# Variants of a minibinder against Francisella beta-alanine–pyruvate aminotransferase

Target aminotransferase: MYNIAELIPQKPPMRLVDEFVSFENDTVHCRTTINENNIFFDKDLRGIPHWVAIEIMAQTAASYGKASKFSSNDCENNEPSIAFLLSVRGYKTDVKSYKLGSVLEIFAECIILDKGTGVFSCKVVQDGQQVASLTINAYQPQNYKDVEKVISREI

Starting binder, 64 residues: MKEKLEEDLKKVLKKKFPDDEVNAPVWEDEEDKNNYNALVMPIDKDGDVKRYVMSYEKIKKLLK

Modelled complex:
Amino acid sequence: MYNIAELIPQKPPMRLVDEFVSFENDTVHCRTTINENNIFFDKDLRGIPHWVAIEIMAQTAASYGKASKFSSNDCENNEPSIAFLLSVRGYKTDVKSYKLGSVLEIFAECIILDKGTGVFSCKVVQDGQQVASLTINAYQPQNYKDVEKVISREI
Amino acid sequence: MKEKLEEDLKKVLKKKFPDDEVNAPVWEDEEDKNNYNALVMPIDKDGDVKRYVMSYEKIKKLLK
């Protein structure tokens, strides 16, 4: 029973995931409902473009660090919960958009977590069917100086 | 201002990523209404994405 705001660093309006549902088998399950307050809401689509799911899955994966510790009854964690999305691979989508009122179930399974580098297999399920998936490579720095190195990367 | 910024950013990014689906939404910073951020997500044909969160300073450098 954890509030998603406690699990990820993003804040409104960039926090796109509404709730944490569960953590089981190294997999975080989150949920979000598409509404007009979403900063990516497009009136012509009456929803959000499909690629927003990339960020939604990334935020779900970002919740893994704290979700795994809270679910294992770990009483205290003083370390930063910041996770950086380094790359997305193999994004697949069966939809062009997610309509107003859609409820998205998001799953992020940790495949590898070694020395702050993580690989997550993520999917979006809508009405019981997987409609999007990707693999995320993420980095959670061990200290502040490492954060500066990652943030200063440029196109 | 936001819409103009998004449009200009997309034009520059389409030149850098001509074969990708370019997505670069812009929003106002929560703490400074005259400051902007962007999420840049060019998606290639294989579904690989280089995701970048850009500060307004970086956006302006790209648009010069």

The site centres on the target's helical residues H50, W51, I54 and E55. Around them lie loop residues P13, M14, I39 and F40, a strand and loop running from L85 to Y91, and the terminal E154 and I155. The binder meets this surface mainly with three strands and the loop at positions 47 to 49.

All structures and changes in binding described here are computed, and none is measured. Each variant is built on the incumbent, the best design so far, and its replacements carry forward only if it improves on that design.

## 1. R to Q at position 51

Introduced into the starting design, R to Q at position 51 produces essentially no change in predicted binding. The arginine, on the third strand, forms a salt bridge with target E55 and rests against target L85. Glutamine keeps the L85 contact and hydrogen-bonds to E55, so a neutral partner appears adequate. The starting design remains the incumbent.

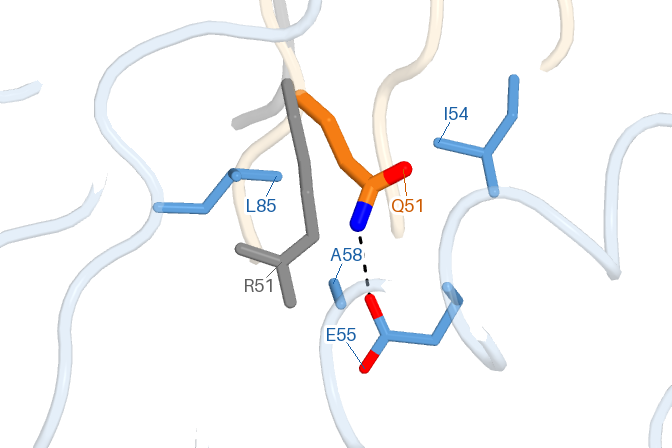
R to Q at position 51, with the old side chain gray, the new one orange, and target I54, E55, A58 and L85 blue. Only one of the repeated predictions is pictured each time, with dashes for its possible hydrogen bonds; the description keeps to bonds found in a majority of the models.

## 2. G to L at position 47

One would expect the variant with G to L at position 47 to bind far more weakly than the incumbent. The glycine backbone hydrogen-bonds to the backbone of target G90 and Y91, whereas the leucine variant cannot be placed reliably on the target. Glycine may allow a loop shape that larger residues resist. G47 stays.

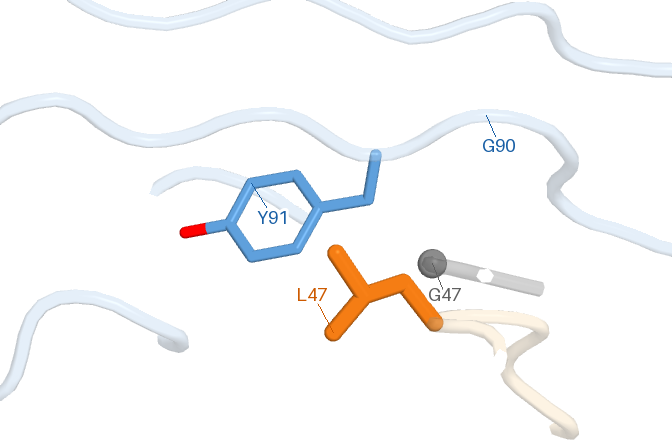
G to L at position 47, beside target G90 and Y91.

## 3. P to K at position 25

With P to K at position 25, predicted affinity increases greatly. The proline, on the first strand, lies against target F40 and W51. Lysine keeps the F40 contact and hydrogen-bonds to the backbone of target I39. Elsewhere, binder L39, M41 and V49 gain contacts with target W51, E55 and I54, respectively.

Proline lacks a backbone NH and fits poorly in most strands, so its removal may let the whole sheet settle against the target. This variant becomes the incumbent.

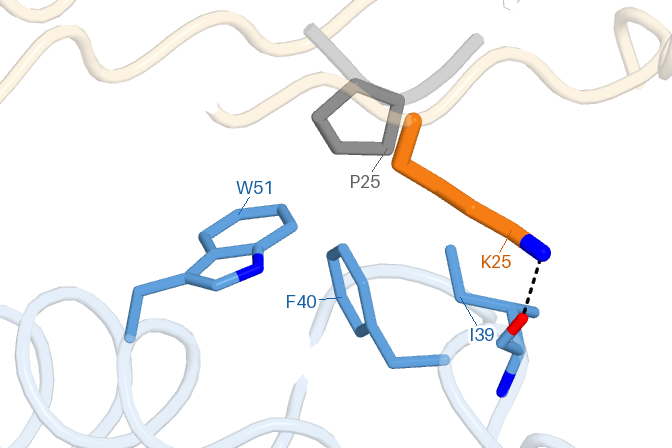
P to K at position 25, with target I39, F40 and W51.

## 4. L to F at position 39

Should L to F at position 39 be adopted, the target is predicted to be held more weakly. The leucine, on the second strand, touches target F40 and W51. Phenylalanine also reaches target M14 and E55, but binder M41 loses its own contact with E55. The ring may crowd a well-fitted patch despite touching more residues. L39 stays.

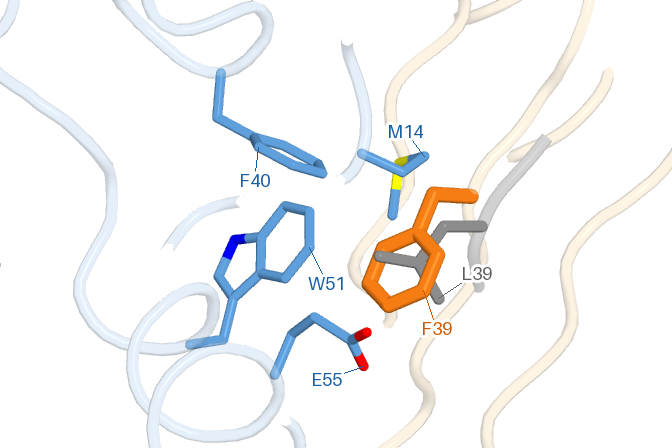
L to F at position 39, among target M14, F40, W51 and E55.

## 5. Replacements at positions 21, 41, 43 and 47

Introduced together, E to L at position 21, M to A at 41, I to M at 43 and G to K at 47 produce a large loss in predicted binding. In the incumbent, E21 hydrogen-bonds to target H50, M41 and I43 together cover target W51, I54, E55 and Y91, and G47 pairs with the target backbone.

The variant yields no dependable complex. Losing G47 may be enough, as in variant 2, but the effects cannot be separated. None of the four is kept.

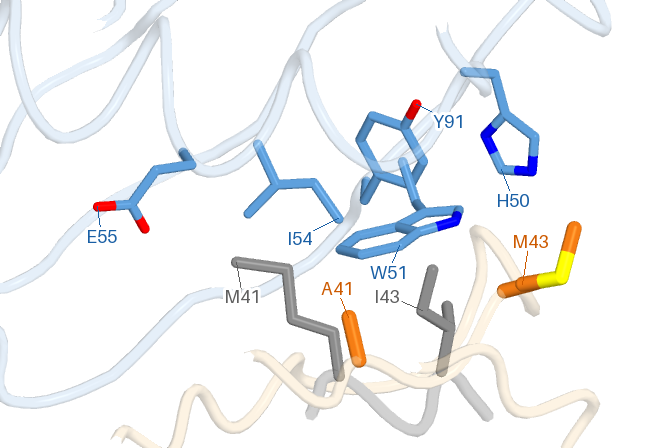
I to M at position 43 and M to A at 41, laid onto the incumbent's pose beside target H50, W51, I54, E55 and Y91.

## 6. Y to D at position 56

One would expect the variant with Y to D at position 56 to bind about as tightly as the incumbent. Neither residue, on the second helix, makes lasting contact with the target. Binder K25 trades its hydrogen bond to target I39 for contact with target W51, and binder L39 reaches target E55, which suggests that the bond is replaceable. Y56 stays.

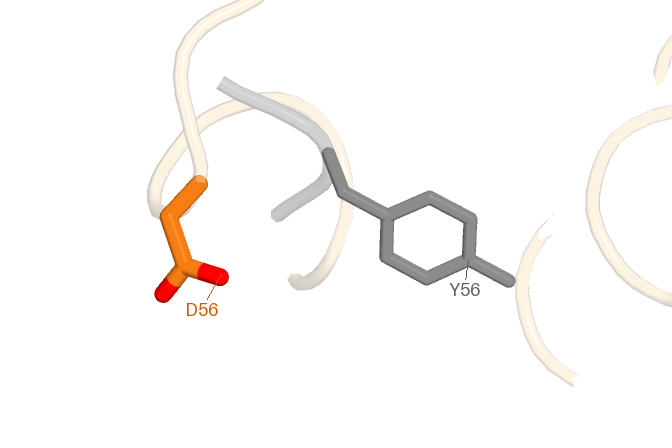
Y to D at position 56, with no target residue near enough to draw.

## 7. E to P at position 30

With E to P at position 30, predicted affinity is roughly maintained. Both residues lean on target P13 from a binder loop, so this contact seems not to need a charge. The incumbent stands.

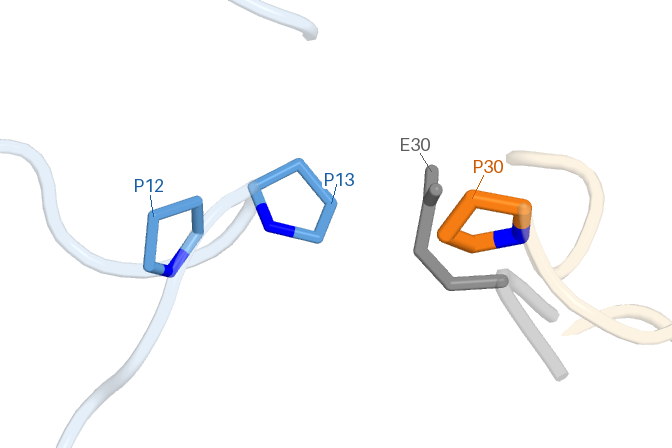
E to P at position 30, near target P12 and P13.

## 8. Replacements at positions 21, 25, 49 and 52

Should E to D at position 21, K to T at 25, V to K at 49 and Y to E at 52 be adopted, the target is predicted to be held far more weakly. Beforehand, binder E21 bonds to target H50, K25 meets target I39 and F40, and V49 sits against target I54 and V88, pairing with the latter's backbone. Binder Y52 has no stable partner in this incumbent.

The variant's placement is uncertain. A charge in valine's nonpolar niche or a shortened reach toward H50 could contribute, but neither is isolated. All four are dropped.

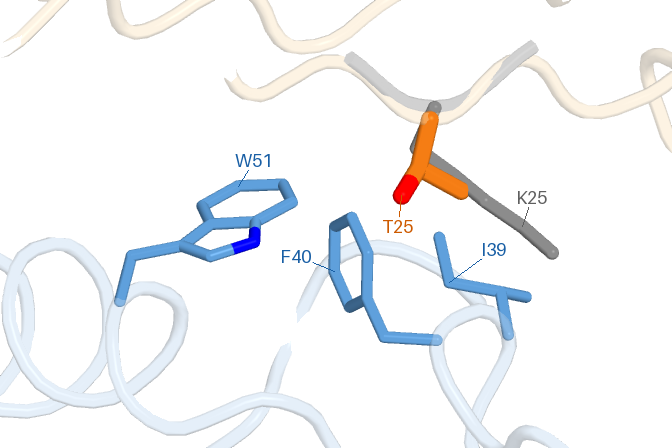
K to T at position 25, with target I39, F40 and W51.

## 9. N to I at position 23

Introduced into the incumbent, N to I at position 23 produces a large loss in predicted binding. The asparagine, on the first strand, both touches and hydrogen-bonds to target W51, while isoleucine only touches it. Binder E21 also loses its bond to target H50, and binder L39 and M41 part from target W51 and E55, respectively.

New contacts, from binder W27 to target P13 and binder L39 to target M14, do not compensate. The asparagine's bond probably helps align the sheet, and N23 stays.

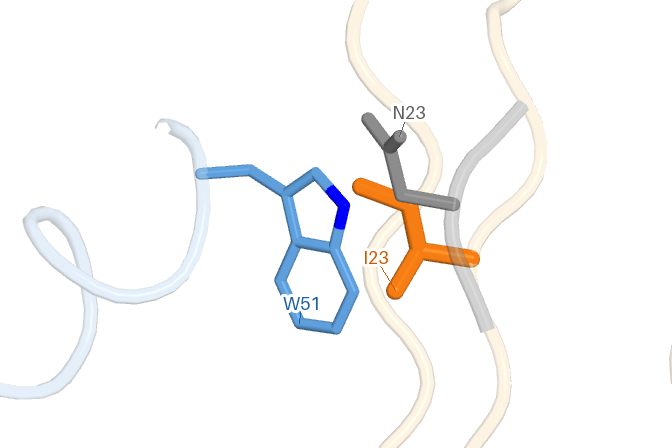
N to I at position 23, against target W51.

## 10. E to I at position 30

One would expect the variant with E to I at position 30 to bind about as tightly as the incumbent. Isoleucine meets target P13 as glutamate does, and a more hydrophobic side chain apparently adds little in this loop. E30 stays.

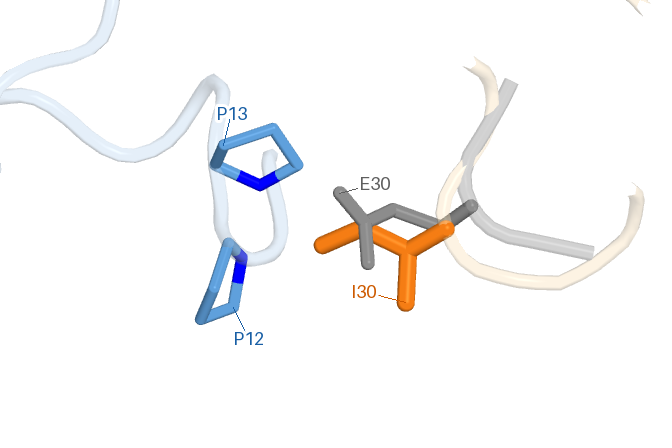
E to I at position 30, near target P12 and P13.

## 11. Replacements at positions 28, 33, 53 and 58

With E to V at position 28, K to P at 33, V to L at 53 and K to Q at 58, predicted affinity increases. None of the old residues holds a consistent target contact, nor do the new V28 on the first strand and P33 in a loop. L53, on the third strand, grazes target M14, and Q58, on the second helix, grazes target E154.

Binder L39 gains contact with target E55 and binder Y52 with target E154, while binder K25 exchanges its bond to target I39 for contact with target W51. Valine suits strands and proline can stiffen loops, so the benefit may be indirect, though no single replacement can be credited. This variant becomes the incumbent.

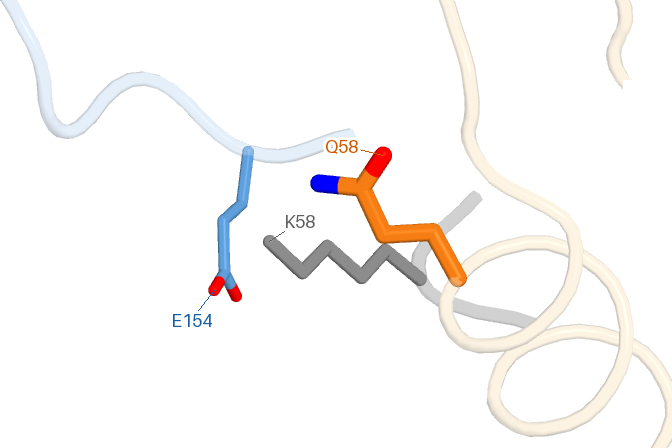
K to Q at position 58, beside target E154.

## 12. E to P at position 30

Should E to P at position 30 be adopted in the new incumbent, the target is predicted to be held about equally tightly. Contact with target P13 persists, as in variant 7, again suggesting a tolerant position. The replacement is not kept.

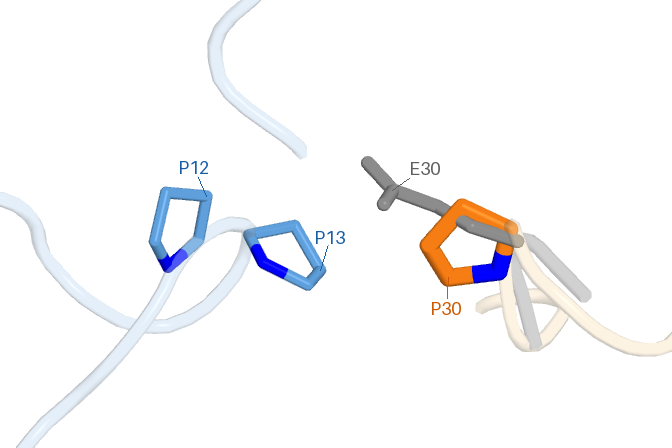
E to P at position 30, with target P12 and P13.

## 13. Replacements at positions 16, 25, 47 and 51

Introduced together, K to I at position 16, K to I at 25, G to H at 47 and R to V at 51 produce a large loss in predicted binding. In the incumbent, K16 on the first helix touches target I155, K25 covers target F40 and W51, G47 pairs with target G90 and Y91, and R51 engages target E55 and L85.

No trustworthy arrangement emerges for the variant. Valine cannot form the salt bridge and the loop glycine is again missing, but each replacement's share is unknown. The incumbent stands.

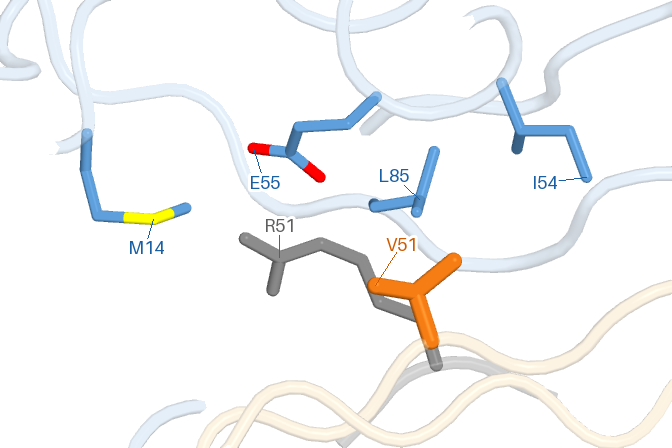
R to V at position 51, laid onto the incumbent's pose near target M14, I54, E55 and L85.

## 14. R to K at position 51

One would expect the variant with R to K at position 51 to bind more weakly than the incumbent. Lysine preserves the salt bridge with target E55 but loses contact with target L85. Binder E30 and L39 also part from target P13 and E55, respectively. Since glutamine keeps L85 and is tolerated in the starting design, that contact may matter more than the charge. R51 stays.

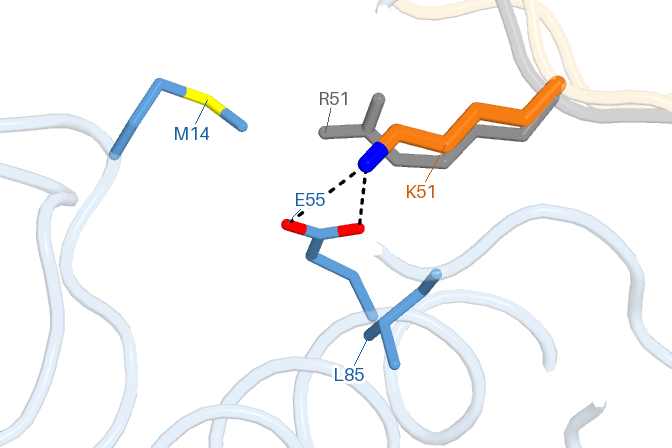
R to K at position 51, with target M14, E55 and L85.

## 15. K to A at position 2

With K to A at position 2, predicted affinity is roughly maintained. Neither side chain, on the first helix, engages the target, which likely explains the indifference. K2 stays.

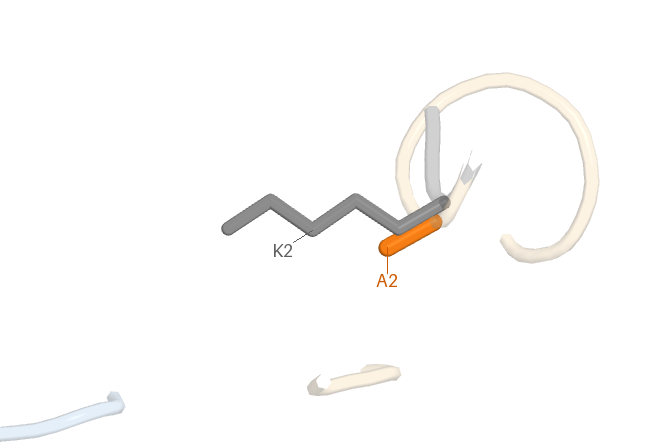
K to A at position 2, with no target residue close enough to show.

## 16. Replacements at positions 21, 39, 48 and 53

Should E to K at position 21, L to N at 39, D to P at 48 and L to Y at 53 be adopted, the target is predicted to be held far more weakly. In the incumbent, E21 bonds to target H50, and L39 nestles among target F40, W51 and E55. Binder D48 touches target R89 and bonds to the backbone of target G90, while L53 brushes target M14.

The variant has no reliably defined position. A polar residue in the aromatic patch or a proline in the pairing loop could be responsible, but neither is tested alone. All four are dropped.

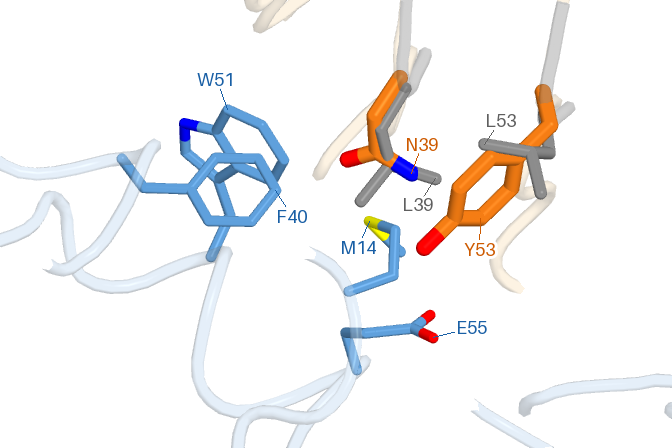
L to N at position 39 and L to Y at 53, laid onto the incumbent's pose among target M14, F40, W51 and E55.

## 17. Y to L at position 52

Introduced into the incumbent, Y to L at position 52 produces a large loss in predicted binding. The tyrosine, on the third strand, lies against target E154 and I155, and leucine holds neither. Binder M54 also loses target I155, and binder E30 loses target P13. The broad ring may provide a platform for the target's terminus. Y52 stays.

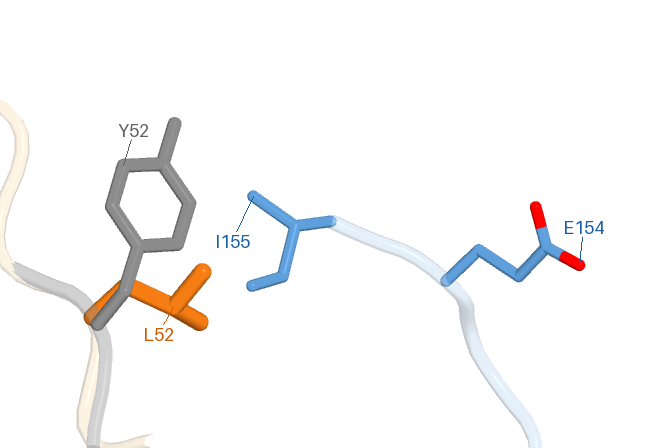
Y to L at position 52, beside target E154 and I155.

## The final design and what the target wants

The best design is variant 11, predicted to bind far more tightly than the start. It carries P to K at position 25, E to V at 28, K to P at 33, V to L at 53 and K to Q at 58.

Final sequence: MKEKLEEDLKKVLKKKFPDDEVNAKVWVDEEDPNNYNALVMPIDKDGDVKRYLMSYEQIKKLLK

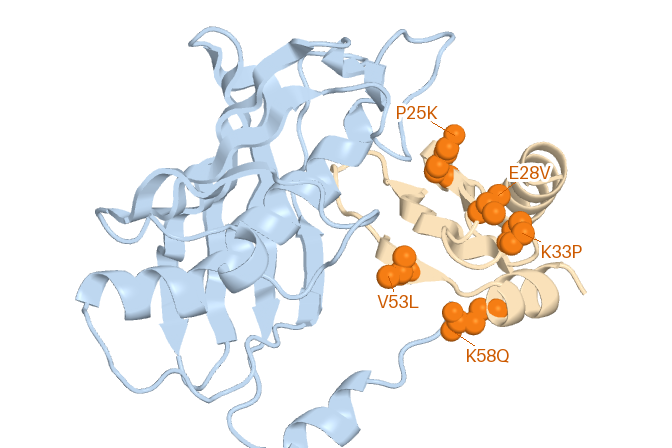
The whole final complex, with the target pale blue, the binder pale orange and side chains that differ from the start as orange spheres.

The predictions favor a sheet that fits closely over target F40, W51 and I54. On the binder, that means lysine rather than proline at 25, a hydrogen-bonding asparagine at 23, and leucine rather than the bulkier phenylalanine at 39. Binder W27, M41, I43 and V49 supply further nonpolar contact and E21 bonds to target H50, though none of these is tested alone.

Around that centre, the predictions favor glycine at 47 for backbone pairing and tyrosine at 52 against the target's terminus. Position 51 appears to need a side chain that reaches both target E55 and L85, as arginine and glutamine do. Positions 2, 30 and 56 tolerate the replacements tried, without benefit.

The replacements to avoid are leucine at 47 or 52, isoleucine at 23 and, less severely, phenylalanine at 39 and lysine at 51. Extra hydrophobicity or a conserved charge does not ensure good predicted binding when neighbouring contacts are lost.